Mutating a minibinder against a Corynebacterium Asp23/Gls24 protein

A tyrosine sits on one helix of this Asp23/Gls24 family envelope stress response protein from Corynebacterium, offering a broad aromatic ring near a beta strand. A 71-residue minibinder was modelled against that site and altered one mutation at a time, with the best design so far serving as the parent sequence. Every structure and effect described here was computed, and none came from a binding measurement.

Target sequence: MAAVDDPVSQDTARRVEAAVLALPGVAALSSGEFSEVALLYPGARVRGLRLSNSEVVPRLEVHVVADLRAAGNLYELSERVRATAAAHVRFPVDVIVADAVDGSASSAAPSARRVK

Starting binder: SNYEGYPLYAKLSHTHKFDGNVYPLKVEIWMSYDPNIPPEIEIYRASKFDPEPPEEVKEEVRKIALKYVGV

Structure prediction before any mutation:
Amino acid sequence: MAAVDDPVSQDTARRVEAAVLALPGVAALSSGEFSEVALLYPGARVRGLRLSNSEVVPRLEVHVVADLRAAGNLYELSERVRATAAAHVRFPVDVIVADAVDGSASSAAPSARRVK
Amino acid sequence: SNYEGYPLYAKLSHTHKFDGNVYPLKVEIWMSYDPNIPPEIEIYRASKFDPEPPEEVKEEVRKIALKYVGV
């Protein structure tokens, strides 16, 4: 059993990542425009999660890409994500819907190839 | 970040086509748990290199955003 030296352990971050990705209406976690949204650990990172810049009370940000076909609406999606992530941490969770897809455009632009 | 009284937040990328022009936009939405408080929506060009959206574009995109919020 570890003392709570980090606000979010890597194991906790992985559990949040997996639980959120499994939710209806979540197409992906979003790492931000500059890959700046991640929790960092020695030799690893969990994308889509970030601690807020607040100096008083840490808040966990969960950044998602919404699948609008399955989300219901943004209220329902956001609350589903918040509640799921909040089960794993002892501080507030903020949800950021950073992008949305409708599923029709299969925007699987080759992720292994950069567009110049 | 959330405004006081608006615990739910979305920031979407949306490219809107209008009158032969293309407008890459950001759409910020602040939502309250209270159904009597309407969401706040801000719409602005995606970058300083993108064209400023005219009011007609903002109005069309606001309607799209409200649809996704569920109002």

The tyrosine was the target's Y75, and the starting binder touched it with L8, M31, S32 and V69. The binder's first strand ran alongside the target strand carrying I96, V97 and D99, while its helix reached the target's L68 and L74.

The first design, V69Y, ranked lower than the starting binder. Valine at the end of the binder's helix had rested against the target's Y75, and with tyrosine there the model could not place the binder with confidence. The aromatic ring may have been too large for the spot.

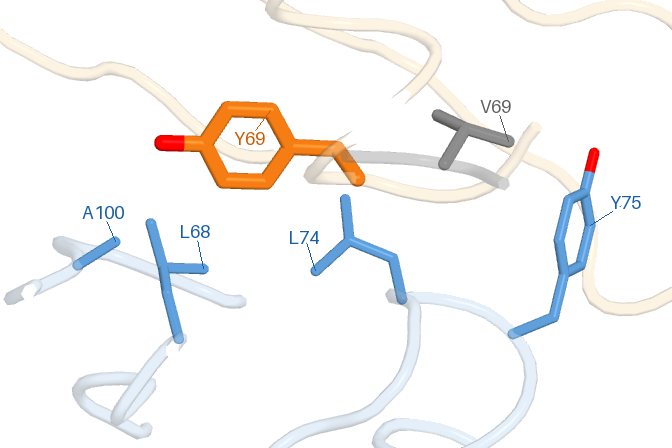
V69Y, with the old side chain in gray, the new one in orange, and target residues L68, L74, Y75 and A100 in blue. Here and below, any dashes link polar atoms that lie close in one sampled model; some don't hold up in repeat predictions, and the text doesn't count them.

V69P, at the same position, was expected to reduce affinity. It also left the binding arrangement uncertain. Proline is compact, but it lacks a backbone NH and restricts the chain's shape, so it may have distorted the helix end facing the target's Y75. Valine stayed.

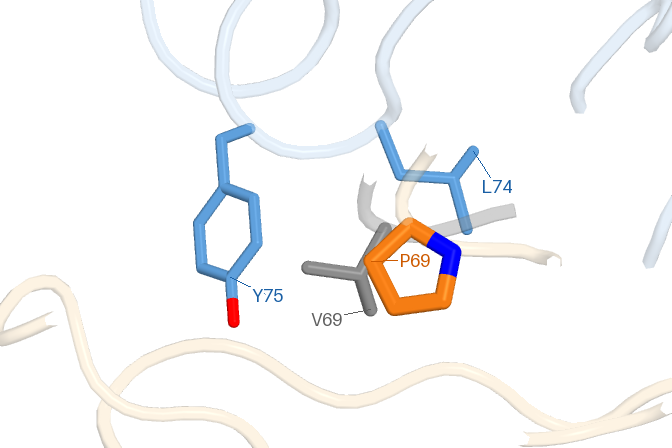
V69P beside target residues L74 and Y75.

In the binder's first strand, L8M was predicted to be helpful. Leucine had contacted Y75 and S78 on the target helix, and methionine kept both while extending to E79. The binder's neighboring P7 also gained a backbone hydrogen bond with the target's V95. A longer, more flexible side chain plausibly followed the helix surface better and let the two backbones settle together. This design became the parent sequence.

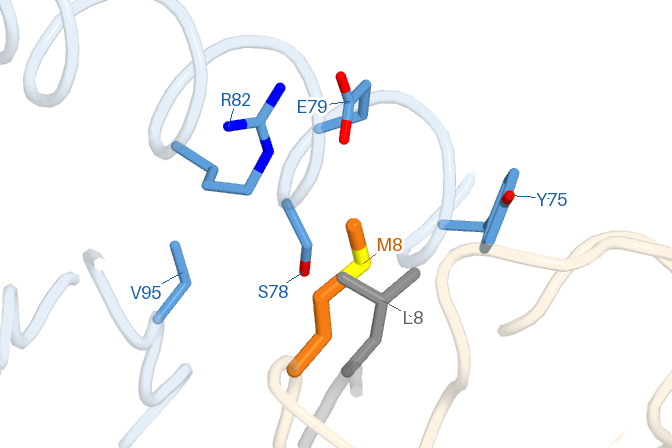
L8M with target residues Y75, S78, E79, R82 and V95.

M31W, in the second strand, made the design far less likely to bind, by the model. Methionine had lain against the target's L74 and Y75, whereas the tryptophan variant yielded no reliable complex. A rigid double ring probably could not fit where a bendable chain had.

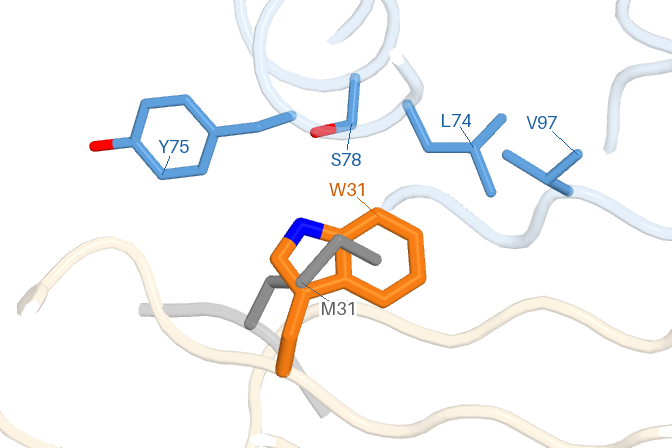
M31W near target residues L74, Y75, S78 and V97.

Back in the first strand, A10L ranked far lower than the parent sequence. Alanine's methyl group had sat against the target's V97, and with leucine the binder's placement became doubtful. That suggested little spare room where the binder and target strands met.

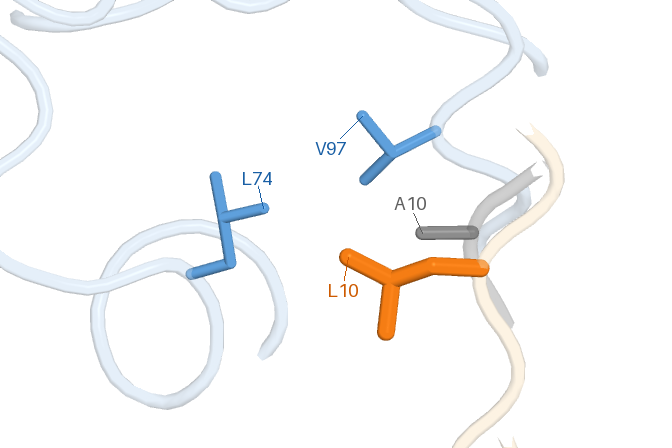
A10L next to target residues L74 and V97.

One residue along, K11I was predicted to be harmless, with no real gain either. Lysine and isoleucine both made the same backbone hydrogen bond with the target's V97. A contact made through the main chain can be indifferent to the side chain, which would explain the tolerance. The parent sequence kept its lysine.

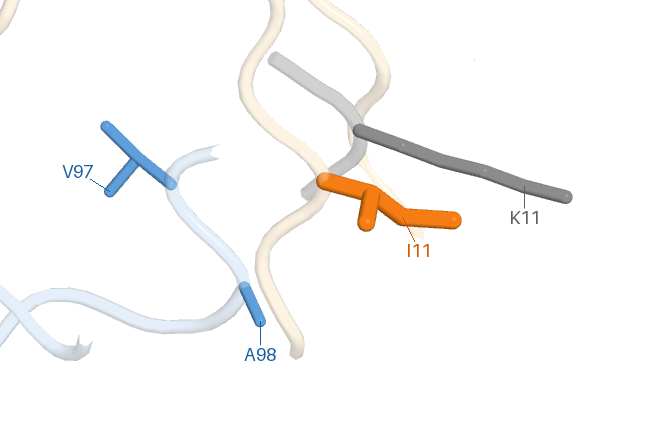
K11I alongside target residues V97 and A98.

L12Q was expected to reduce affinity sharply. This first-strand leucine had leaned on the target's D99, and glutamine left the model without a trustworthy arrangement. Although a polar group might seem a natural partner for aspartate, the position apparently depended on leucine's shape or its nonpolar surface.

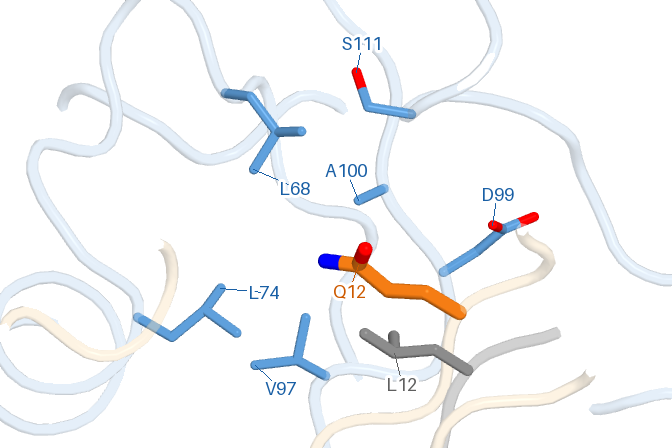
L12Q among target residues L68, L74, V97, D99, A100 and S111.

The model judged A10W much less likely to bind. In place of alanine's contact with the target's V97, there was no dependable interface to inspect. As with leucine, crowding was the likely cause, since a large side chain here could hold the paired strands apart.

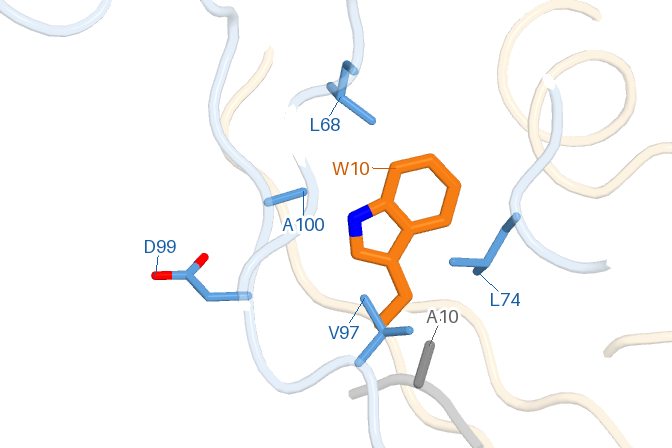
A10W with target residues L68, L74, V97, D99 and A100.

G70T, in the loop after the binder's helix, ranked lower. Glycine had only grazed the target's N73, while threonine formed a hydrogen bond to it through the backbone. The contacts did not explain the decline, though glycine's freedom to adopt unusual backbone angles is often useful just past a helix.

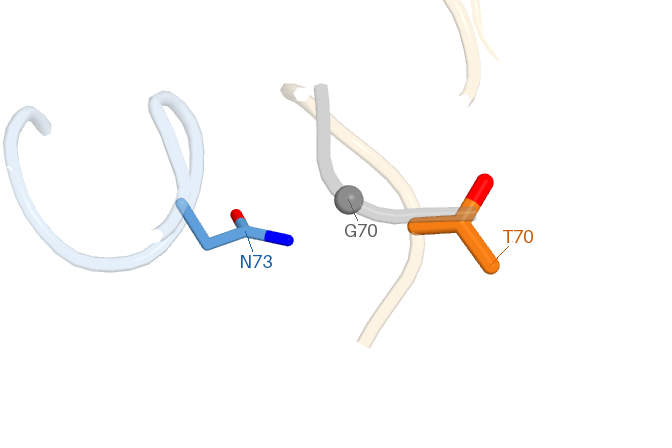
G70T beside target residue N73.

Y33E, in the loop after the second strand, was expected to enhance affinity greatly. In the parent sequence, tyrosine had rested on the target's R82 and made a backbone hydrogen bond to Y75. Glutamate preserved that bond and formed a salt bridge with R82, setting a negative charge against the arginine's positive one.

Other binder residues drew in too: P7 met the target's R82, P35 met Y75, and V69 gained a backbone hydrogen bond with Y75. The charge pair seemed to seat the binder more closely along the target helix. The parent sequence now carried L8M/Y33E.

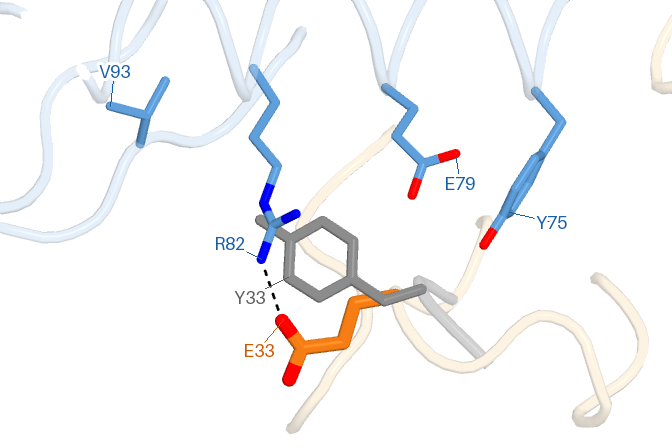
Y33E with target residues Y75, E79, R82 and V93.

With Y68L in its helix, the binder was more likely to bind, by the model. Leucine did what tyrosine had done, touching the target's own L68 and L74 and sharing a backbone hydrogen bond with L74. Farther away, the binder's N2 gained a hydrogen bond to the backbone of the target's V95. The unchanged local contacts offered no clear explanation, but a smaller aliphatic side chain may have nested better against the target's leucines. The mutation was kept, making the parent sequence L8M/Y33E/Y68L.

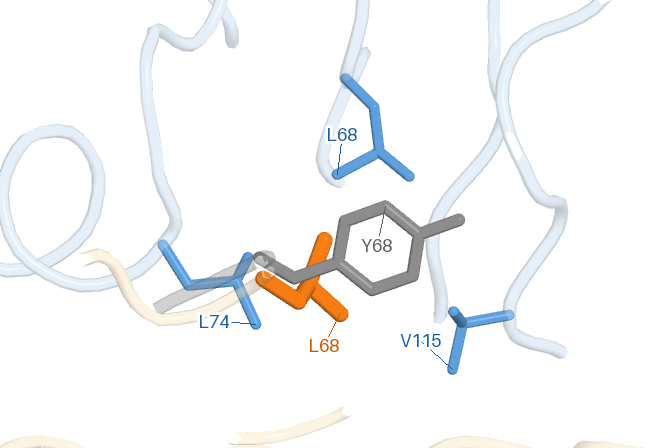
The binder's Y68L near target residues L68, L74 and V115.

M8L, which restored the original first-strand residue, ranked far lower. Methionine by now touched the target's Y75, S78, E79, R82 and V95, and leucine reached all of them except E79. The same contact had separated these two residues earlier, supporting the idea that methionine's reach mattered.

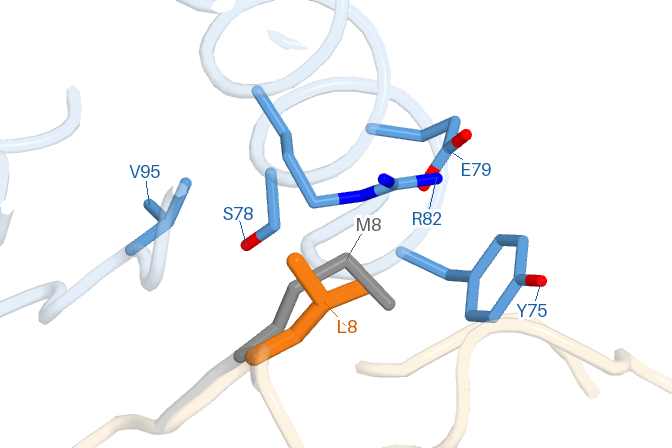
M8L with target residues Y75, S78, E79, R82 and V95.

In the second strand, M31K was predicted to be very harmful. Lysine kept methionine's contact with the target's Y75 but lost L74, and the binder shifted position. Its N2 let go of the target's D94 and V95, and its P7 parted from R82. Lysine is about as slender as methionine, so the trouble was probably a charge placed against a hydrophobic patch. Together with M31W, this pointed to a need for both modest bulk and nonpolar character.

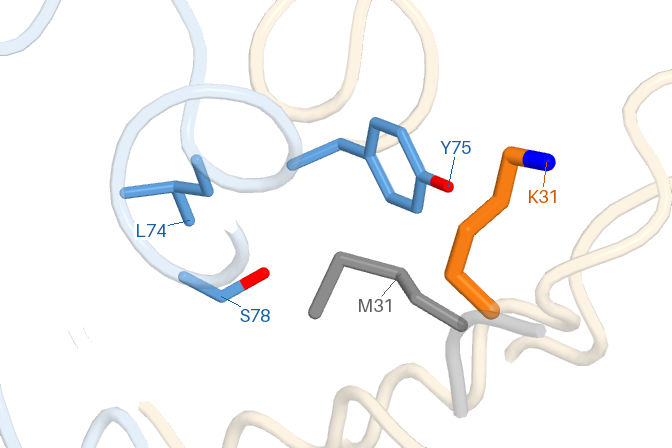
M31K next to target residues L74, Y75 and S78.

L12M was expected to reduce affinity. Leucine's contact with the target's D99 disappeared, and methionine merely brushed L74. The predicted cost was milder than glutamine's had been in an earlier parent sequence, suggesting that a nonpolar side chain helped here but that leucine's branched shape also counted.

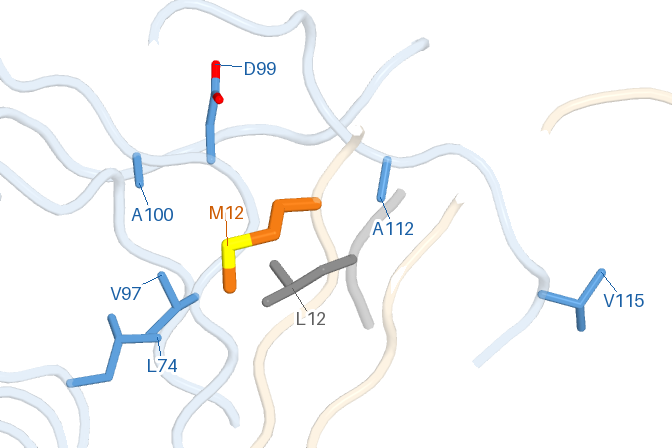
L12M among target residues L74, V97, D99, A100, A112 and V115.

A10Q ranked far below the parent sequence. Alanine had fitted against the target's V97, and glutamine produced no convincing complex. Aliphatic, aromatic and polar replacements had now all fared badly here, so their shared feature, greater size, was the most plausible cause.

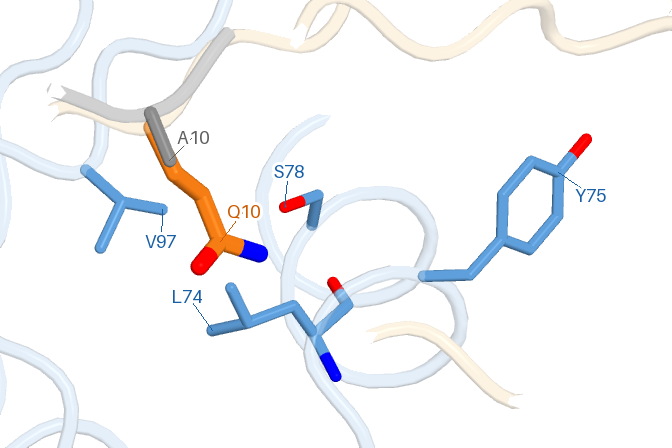
A10Q laid onto the parent sequence's pose, with target residues L74, Y75, S78 and V97.

M8Q was predicted to be strongly harmful. Glutamine still touched the target's S78 and formed a hydrogen bond to E79, but it gave up methionine's packing against Y75, R82 and V95. The binder also lost the contacts from its N2 to the target's D94 and V95, and from its P7 to R82. Reaching E79 was evidently not enough, and a polar tip seemed a poor trade for broad nonpolar contact.

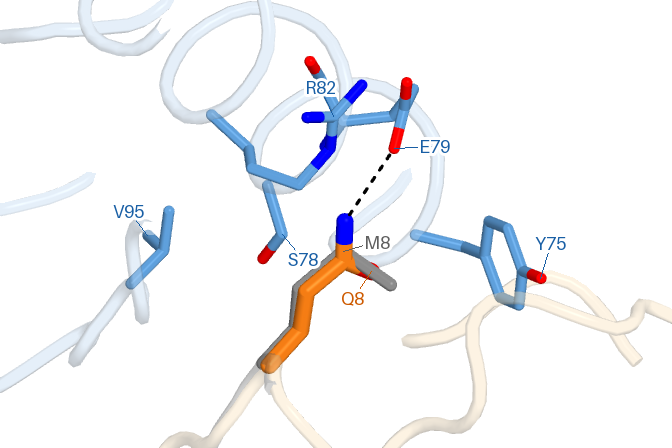
M8Q with target residues Y75, S78, E79, R82 and V95.

The best design overall was L8M/Y33E/Y68L, which ranked far higher than the starting binder and had a confidently predicted interface.

Final sequence: SNYEGYPMYAKLSHTHKFDGNVYPLKVEIWMSEDPNIPPEIEIYRASKFDPEPPEEVKEEVRKIALKLVGV

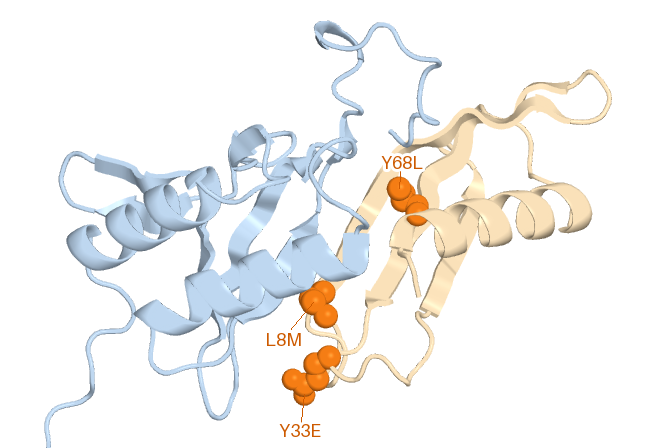
The whole final complex, with the target in pale blue, the binder in pale orange and the side chains of L8M/Y33E/Y68L as orange spheres.

The predictions favored a binder that held the target's strand and helix together. Along the strand, binder residues P7, Y9 and K11 made backbone hydrogen bonds with the target's V95 and V97. Position 11 accepted isoleucine as readily as lysine, but position 10 did best with a tiny alanine against V97, and position 12 with leucine against D99.

Around the target helix, the model preferred flexible, nonpolar methionines at binder positions 8 and 31, the first stretching from Y75 to R82 and the second covering L74 and Y75. It favored glutamate at 33 to pair with the target's R82, leucine at 68 against the target's L68 and L74, and valine and glycine at 69 and 70 to finish the binder's helix. The changes it disfavored were added bulk at 10, large rings at 31 or 69, polar or charged groups at 8, 12 or 31, proline at 69 and threonine at 70. Even leucine and methionine were not interchangeable in these predictions, with position 8 favoring the longer chain and position 12 the branched one.